# Mutations of a nanobody against an RNase H-like domain from Austropuccinia psidii

A phenylalanine on a helix, flanked by aliphatic and acidic side chains, marked the site examined here. The target was the reverse transcriptase/retrotransposon-derived protein RNase H-like domain-containing protein of Austropuccinia psidii MF-1, possibly a single domain of it, and the binder was a 120-residue nanobody (VHH).

Target sequence: MTEERVKAYEELEDSLTNAPFLLIPDSKVPFKLYIDACGEGLGAELHQTQIINDKSVEGPICFISRQIKPTEARYGESQVEFLCLVWSLEKLHYYLDGTVFDLITN

Starting nanobody: QVQLQESGGGLVQAGGSLRLSCAASGSILRKRSNGWYRQAPGKQRELVAAIAPNGIPVYANSVKGRFTISRDNAANTVYLQMNSLKPEDTAVYYCNVVKRESSGDPTIYWGQGTQVTVSS

The predicted pose of the binder on its target:
Amino acid sequence: MTEERVKAYEELEDSLTNAPFLLIPDSKVPFKLYIDACGEGLGAELHQTQIINDKSVEGPICFISRQIKPTEARYGESQVEFLCLVWSLEKLHYYLDGTVFDLITN
Amino acid sequence: QVQLQESGGGLVQAGGSLRLSCAASGSILRKRSNGWYRQAPGKQRELVAAIAPNGIPVYANSVKGRFTISRDNAANTVYLQMNSLKPEDTAVYYCNVVKRESSGDPTIYWGQGTQVTVSS
């Protein structure tokens, strides 16, 4: 194997391990649900930690977001956080129904 | 209009248990999202546990394995069973419920809170 081929392989491997990409969900692995809410919007990321090529890799399954509605702008920080949780459980029910998962907030 | 009333708070020694209740009037809690929040002096109100409309429970990492949220449809009541209590669990505990209006927008109703004090 030439030096140029080894270097190209190592650069590709680094790109795959460092680049953001979506994992294919594994139904046997617990989900992690990240939520983040502010006065402008609601956001959530669904993650898993999977074993890929004998390495533990945490990565996203999907991302969801929406803007705060005018009727929601009056809510305080904890209310907006709860709203984000409720909304994300509704949007991600395909993955989360009947499961146990970890909730991660800021 | 929904009215929520928390009960079951009090003074308990570390390692002890308490069961909080959140009784609702004016709306059925079944198939709604319910939550428990707490607020310690000088701190922001934080999520403790929530239960989704389909019954999926969610917990803050600080209480996972020690607290259990549940719902009793017959009593129209949501519970928070708190085991292995620690002094850092000292706070006012609030329950809430999300009711969707005819417009589809959510309205969040809060209870008045119940004090939990855990002595060392």

All structures and outcomes below came from model predictions, and none from experiment. Residues were numbered sequentially along each chain, without an antibody numbering scheme. In each round a script mutated the best nanobody so far, termed the parent sequence, and the variant was compared with that parent.

## Round 1: V98L

Val98 in the nanobody's CDR3 was replaced by leucine. The starting design had no reliable binding pose, so no contacts could be assigned to the valine. For V98L, predicted binding to the target was higher, and the variant became the parent sequence.

Leu98 lay against target Phe82, Leu83 and Val86, a hydrophobic patch on the helix. Leucine extends one carbon farther than valine, which probably let it reach this surface.

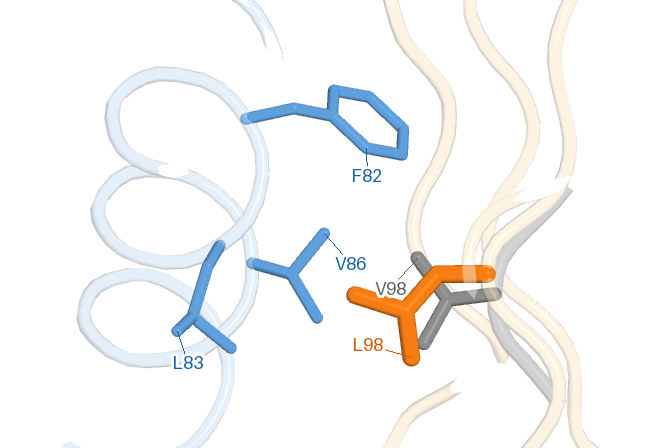
V98L near target Phe82, Leu83 and Val86, with the old side chain gray, the new one orange and target residues blue. Throughout, dashed lines are the polar contacts of just the one model drawn; the text goes by what most predictions agree on, which may be fewer bonds.

## Round 2: A52F+I108Q

In the parent sequence, CDR2 Ala52 rested on target Leu89 and CDR3 Ile108 on target Gln79. Modeling suggested that A52F+I108Q greatly loosened binding, and the pair was discarded.

The variant could not be placed reliably on the target. Crowding by the phenylalanine or loss of the isoleucine's nonpolar packing could have been responsible, but the two were not separated.

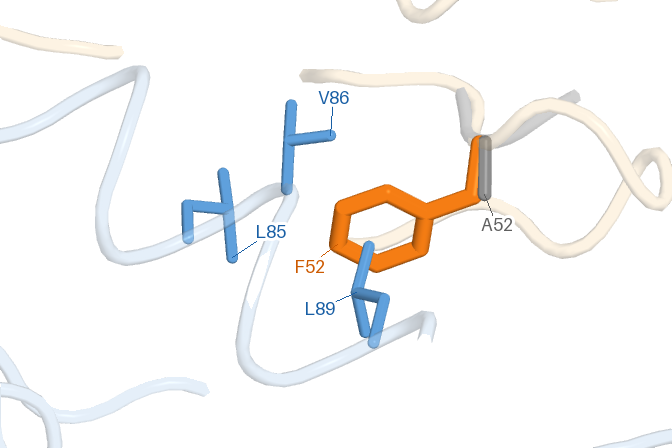
A52F, laid onto the parent's pose, near target Leu85, Val86 and Leu89.

## Round 3: L98Y

Tyrosine replaced nanobody Leu98, which covered target Phe82, Leu83 and Val86. With L98Y, the nanobody likely ranked far below the parent sequence as a binder, so leucine stayed.

No dependable pose emerged. A large ring tipped with a polar hydroxyl was probably difficult to bury against this hydrophobic patch.

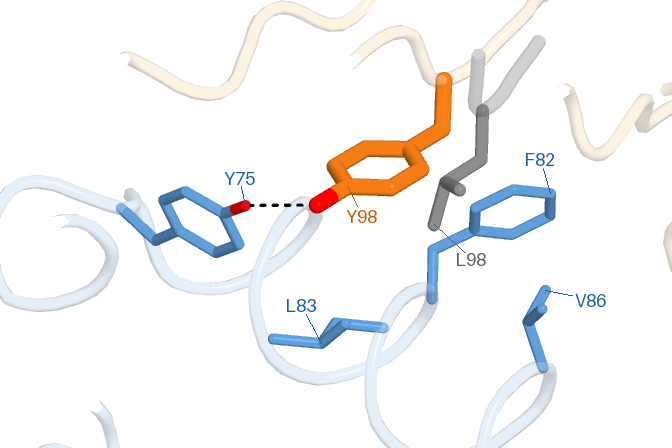
L98Y near target Tyr75, Phe82, Leu83 and Val86.

## Round 4: P106Y

CDR3 Pro106, which made a backbone hydrogen bond to target Tyr75 and leaned on target Leu83, was changed to tyrosine. Bearing P106Y, the nanobody was predicted to bind less strongly, and the mutation was dropped.

The model no longer settled on a pose. Proline restricts its own backbone, and that restraint may have held the loop in position for both contacts.

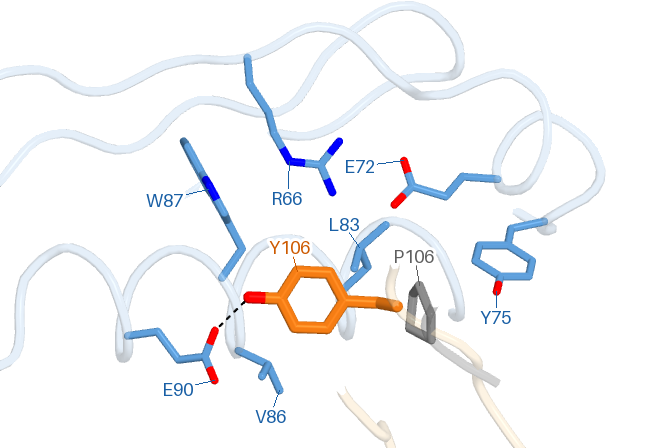
P106Y near target residues including Tyr75, Leu83, Val86 and Trp87.

## Round 5: A50I

Isoleucine replaced CDR2 Ala50, which only grazed target Phe82 and Leu85. For A50I, computed binding was lower, and alanine was retained.

The variant's placement was uncertain. Although isoleucine matched the nonpolar surroundings chemically, the space may have been too shallow for a branched side chain.

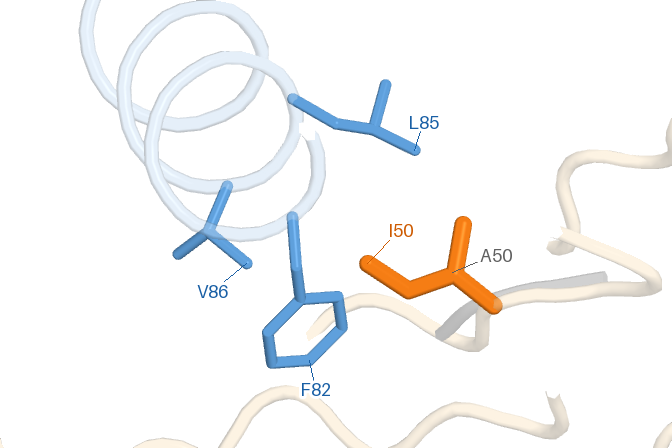
A50I near target Phe82, Leu85 and Val86.

## Round 6: G55K+D105E

CDR2 Gly55 had no persistent target contact, and CDR3 Asp105 merely brushed target Lys69 and Thr71. The modeled complex suggested that G55K+D105E tightened binding, and both mutations entered the parent sequence.

Lys55 lay along target Leu89, His93 and Asp97, forming a salt bridge with the aspartate. Glu105 met target Thr71 and paired with target Arg74. Nearby, nanobody Ile56 moved from target Leu96 and Asp97 to Thr99 and Val100, and nanobody Ala52 lost its packing on target Leu89. Lysine offers a nonpolar stem and a positive tip, which plausibly suited a surface mixing leucine and aspartate, although this round could not apportion the gain between the mutations.

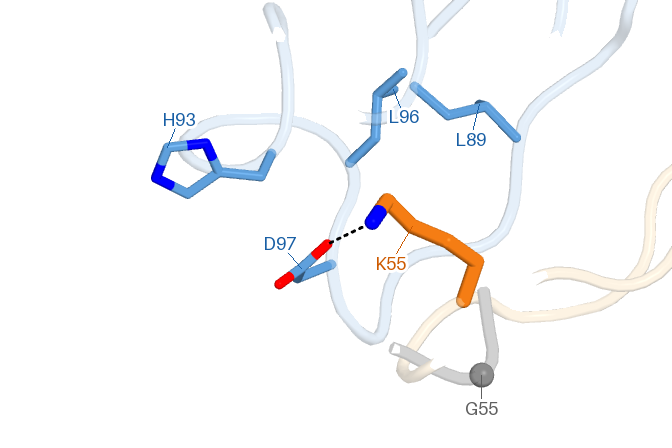
G55K near target Leu89, His93, Leu96 and Asp97.

## Round 7: N54F

CDR2 Asn54, in marginal contact with target Asp97 and Gly98, was changed to phenylalanine. With N54F, the nanobody likely ranked below the parent sequence as a binder, and the change was not kept.

Phe54 only skimmed target Asp97, and nanobody Lys55 lost its packing on that residue. The ring seemed to find little nonpolar surface on this loop and may have disturbed its neighbor.

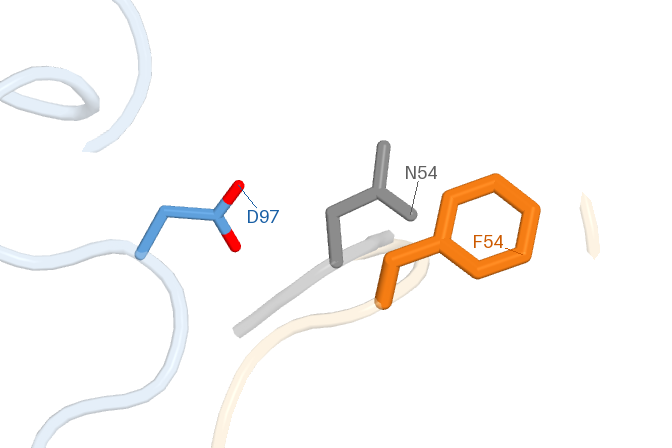
N54F near target Asp97.

## Round 8: S33T

Threonine replaced CDR1 Ser33, which sat against target Val86. Bearing S33T, the nanobody was predicted to bind much more strongly, and this variant became the parent sequence.

Thr33 kept the contact with target Val86 and also reached Phe82. In CDR2, Asn54 gained packing on target Asp97, and Lys55 and Ile56 on target Phe101. Nanobody Ile56 left target Thr99, and Trp110 left target Ser78. The added methyl group probably filled a small gap beside Phe82 and may have helped seat CDR2.

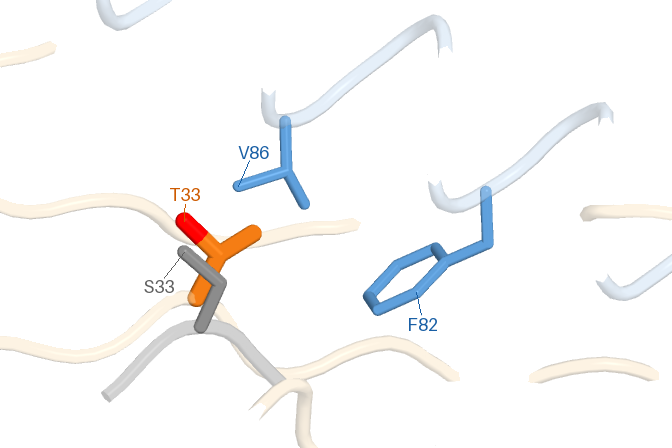
S33T near target Phe82 and Val86.

## Round 9: N34R

CDR1 Asn34, which had only slight contact with target Phe82, was changed to arginine. For N34R, predicted binding was lower, so the parent sequence stood.

Arg34 remained just as peripheral to target Phe82, while nanobody Ile108 gained contact with target Tyr75. These contacts did not explain the decline.

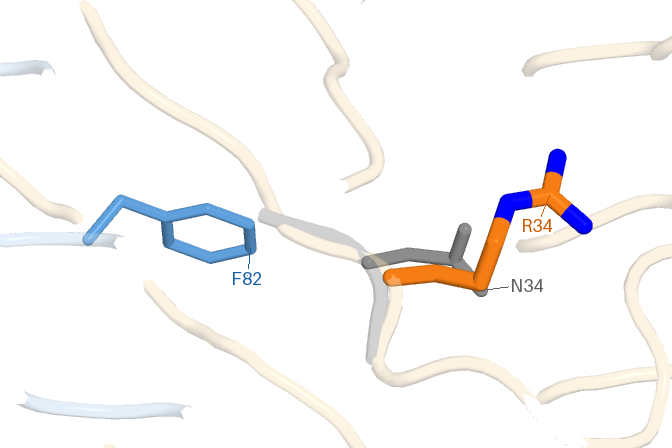
N34R near target Phe82.

## Round 10: P106L

Leucine replaced nanobody Pro106, with its backbone hydrogen bond to target Tyr75 and its packing on Leu83. Modeling suggested that P106L loosened binding considerably, and proline was kept.

No trustworthy pose was found. Because an aliphatic replacement had now fared poorly as well as an aromatic one, proline's compact shape and rigidity probably mattered more than hydrophobicity alone.

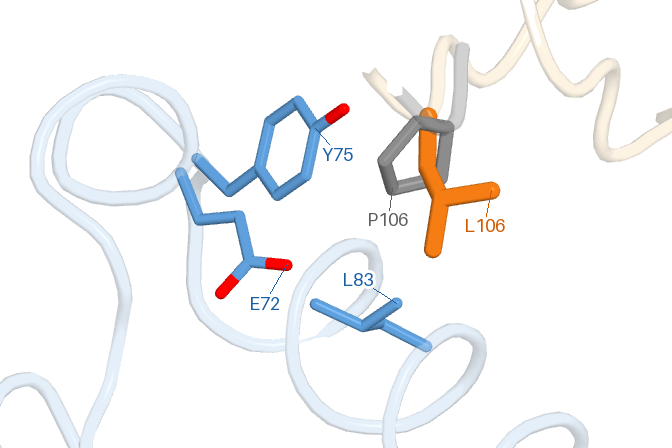
P106L near target Glu72, Tyr75 and Leu83.

## Round 11: L98F+R100K

In CDR3, Leu98 rested on target Phe82, Leu83 and Val86, and Arg100 formed a salt bridge with target Glu90. With L98F+R100K, the nanobody likely ranked below the parent sequence as a binder, and neither mutation was adopted.

Phe98 covered the same patch, but Lys100 had no lasting target contact. Lysine is shorter than arginine and lacks its broad guanidinium group, so the missing salt bridge was a plausible cause. A poorer fit of the ring could not be excluded.

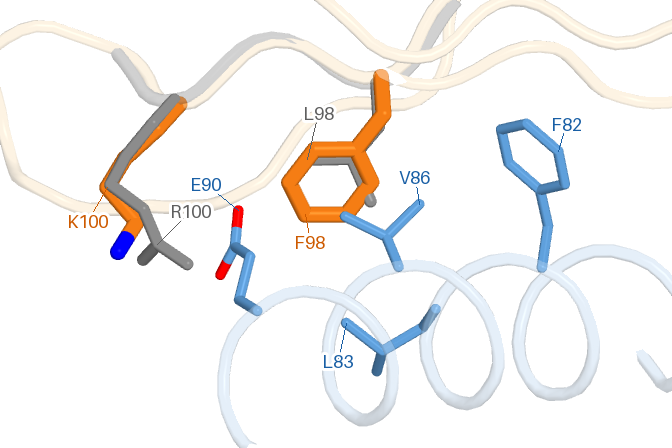
L98F+R100K near target Phe82, Leu83, Val86 and Glu90.

## Round 12: P106Y

Tyrosine was introduced at nanobody position 106 again, now alongside Thr33, Lys55 and Glu105. Pro106 still contacted target Tyr75 and Leu83. Bearing P106Y, the nanobody was predicted to bind far less strongly, and the variant was set aside.

The pose was again unresolved, suggesting that the mutations gained since round 4 had not relieved the loop's dependence on proline.

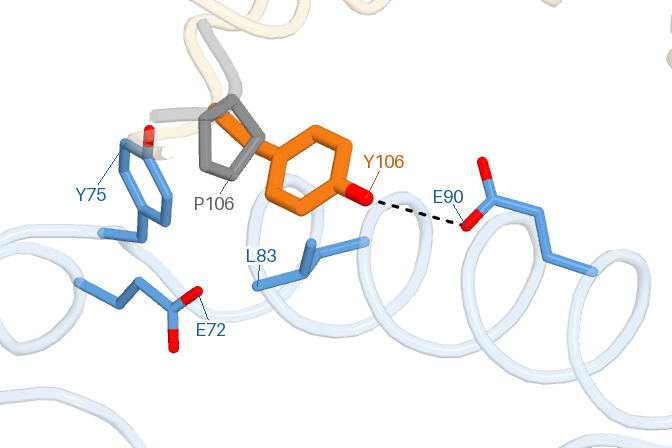
P106Y near target Glu72, Tyr75, Leu83 and Glu90.

## Round 13: T33W+V58F

CDR1 Thr33 touched target Phe82 and Val86, while CDR2 Val58 lay on target Phe101 and Leu103 in a strand. For T33W+V58F, computed binding was much lower, and both mutations were discarded.

The nanobody shifted on the target. Trp33 met target Val86, Leu89 and Glu90, hydrogen bonding to the glutamate but leaving Phe82. Phe58 met target Leu89 and Phe101 but left Leu103. Nanobody Leu47 gained target Leu85, whereas Tyr37 lost its hydrogen bond to target Glu81, and Asn54 lost both its packing on target Asp97 and its main-chain hydrogen bond with Gly98. One or both rings probably displaced the nanobody, at a cost the new contacts did not repay.

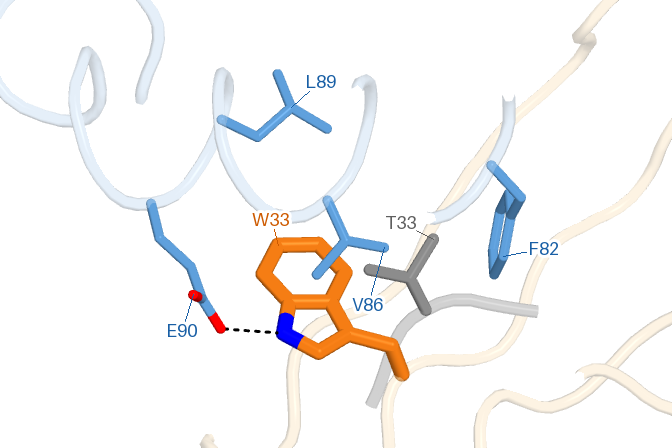
T33W near target Phe82, Val86, Leu89 and Glu90.

## Round 14: G35N

Asparagine replaced CDR1 Gly35, which lay at the edge of contact with target Phe82. Modeling suggested that G35N sharply loosened binding, so glycine remained.

The variant had no well-defined pose. The absence of a side chain here may have left room for the target's ring, which a polar amide would have crowded.

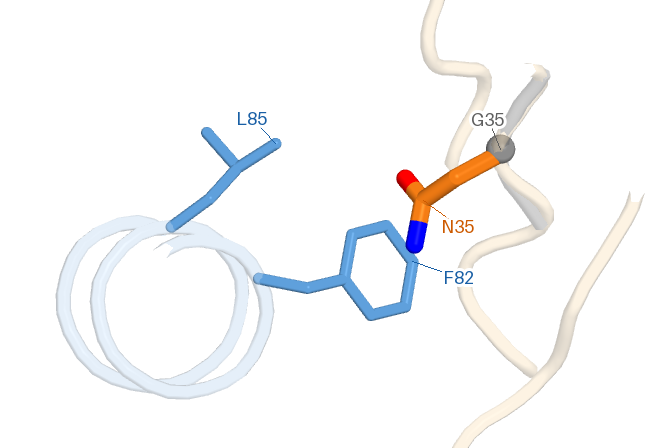
G35N, laid onto the parent's pose, near target Phe82 and Leu85.

## Round 15: E105D

CDR3 Glu105, which at this stage touched and hydrogen bonded to target Thr71, was returned to aspartate. With E105D, the nanobody likely ranked alongside the parent sequence as a binder, and the parent kept its glutamate.

Asp105 preserved both interactions with target Thr71, so either acid appeared adequate. This pointed to G55K as the main contributor in round 6, although the background had since changed.

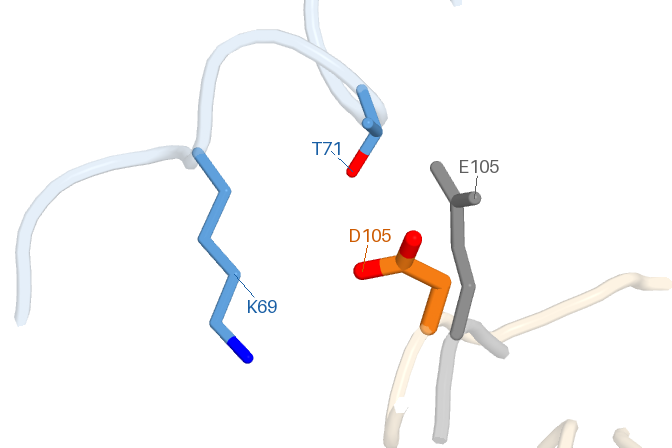
E105D near target Lys69 and Thr71.

## Round 16: V58A

Nanobody Val58, seated on target Phe101 and Leu103, was trimmed to alanine. Bearing V58A, the nanobody was expected to bind less strongly, and valine was retained.

Ala58 still reached the same residues, but the rest of CDR2 rearranged. Lys55 and Ile56 left target Phe101, Ile56 moved to target Gly98 and Thr99, and Asn54 lost its packing on target Asp97. Valine's moderate bulk probably helped keep the loop aligned with the strand.

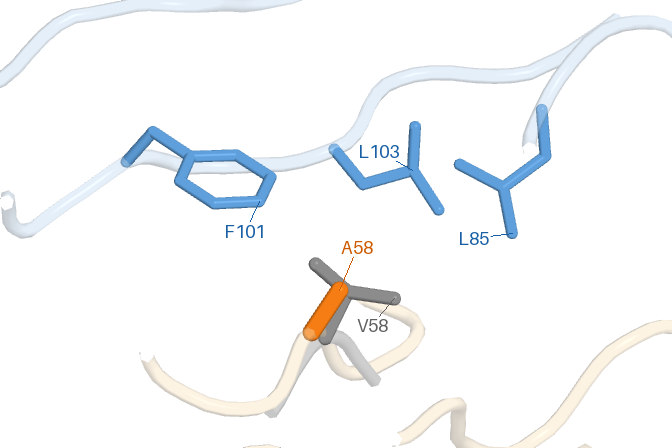
V58A near target Leu85, Phe101 and Leu103.

## Round 17: A52T+L98I

Nanobody Ala52 now only grazed target Leu89, while Leu98 remained on target Phe82, Leu83 and Val86. For A52T+L98I, predicted binding was far lower, and the pair was rejected.

Both new side chains kept their predecessors' contacts. However, nanobody Asn54 lost its packing on target Asp97 and its main-chain hydrogen bond with Gly98, and Lys55 left target Leu89. The location of these losses suggested that Thr52 disturbed CDR2, but the altered branching of Ile98 may also have contributed.

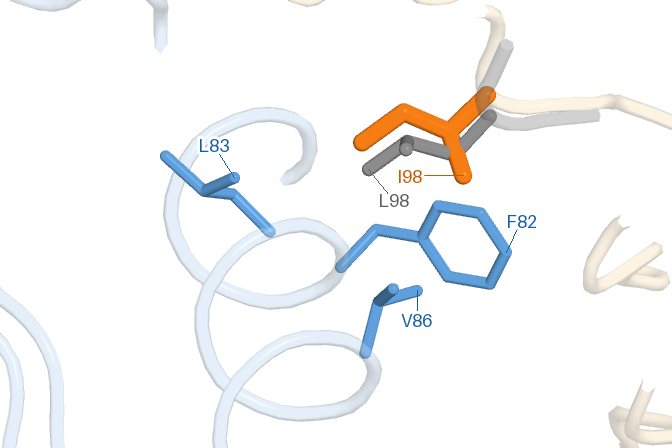
L98I near target Phe82, Leu83 and Val86.

## Round 18: V97K

Lysine replaced CDR3 Val97, which made only glancing contact with target Phe82. The modeled complex suggested that V97K loosened binding, and it was not carried forward.

Lys97 was equally marginal to target Phe82. Nanobody Lys55 gained contact with target His93, and Glu105 lost its hydrogen bond to target Thr71. The contacts gave no clear explanation, though an indirect effect on CDR3 was possible.

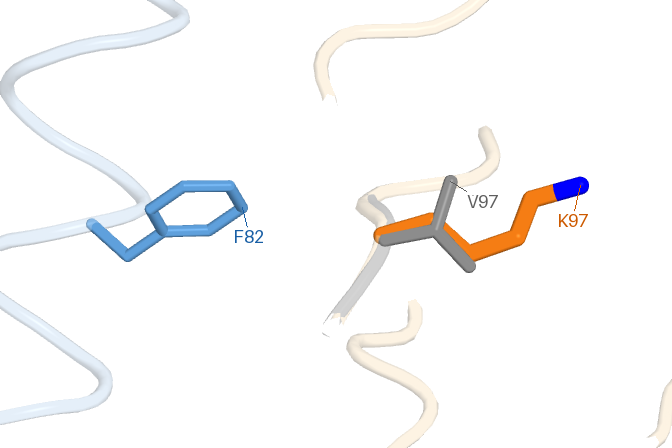
V97K near target Phe82.

## The final design and the preferences of the site

The best design, reached in round 8, carried S33T+G55K+V98L+D105E. It was predicted to bind far better than the starting nanobody, and its interface was modeled with confidence.

Final nanobody: QVQLQESGGGLVQAGGSLRLSCAASGSILRKRTNGWYRQAPGKQRELVAAIAPNKIPVYANSVKGRFTISRDNAANTVYLQMNSLKPEDTAVYYCNVLKRESSGEPTIYWGQGTQVTVSS

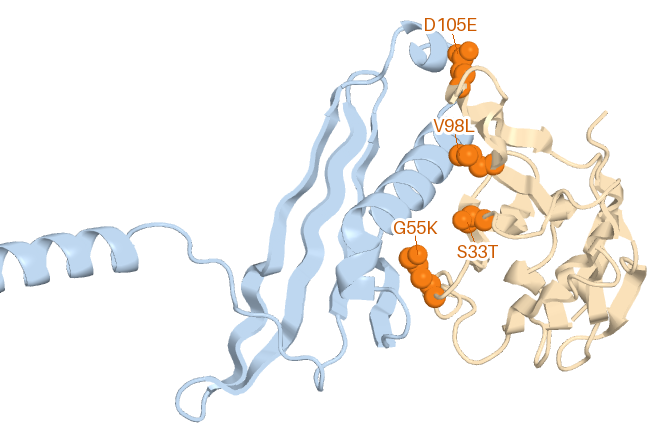
The final complex, with the target pale blue, the nanobody pale orange and the side chains that differ from the start as orange spheres.

The predicted interface centered on target Phe82, which was surrounded by nanobody Thr33, Tyr37, Asn96, Leu98 and Ile108. Nanobody Pro106 engaged target Tyr75 and Leu83, and Trp110 lay on target Gln79. CDR2 formed a second patch, with Lys55, Ile56 and Val58 on target Phe101 and Asn54 bonded to the main chain of target Gly98. Acidic target residues bordered these patches: Glu90, Asp97 and Asp102 formed salt bridges with nanobody Arg100, Lys55 and Lys64, while Glu77 and Glu81 formed hydrogen bonds with nanobody Gln44 and Tyr37.

The predictions favored modest, closely fitting side chains on the nanobody: leucine at 98, threonine at 33 and valine at 58, with proline at 106 and very small residues at 35 and 50. They accepted either acid at 105 and, with less certainty because the mutations were paired, favored lysine at 55, arginine at 100 and alanine at 52. They disfavored replacing Pro106, placing long positive side chains at 34 or 97, and adding aromatic bulk, since every variant that introduced an aromatic ring was predicted to bind less well than its parent.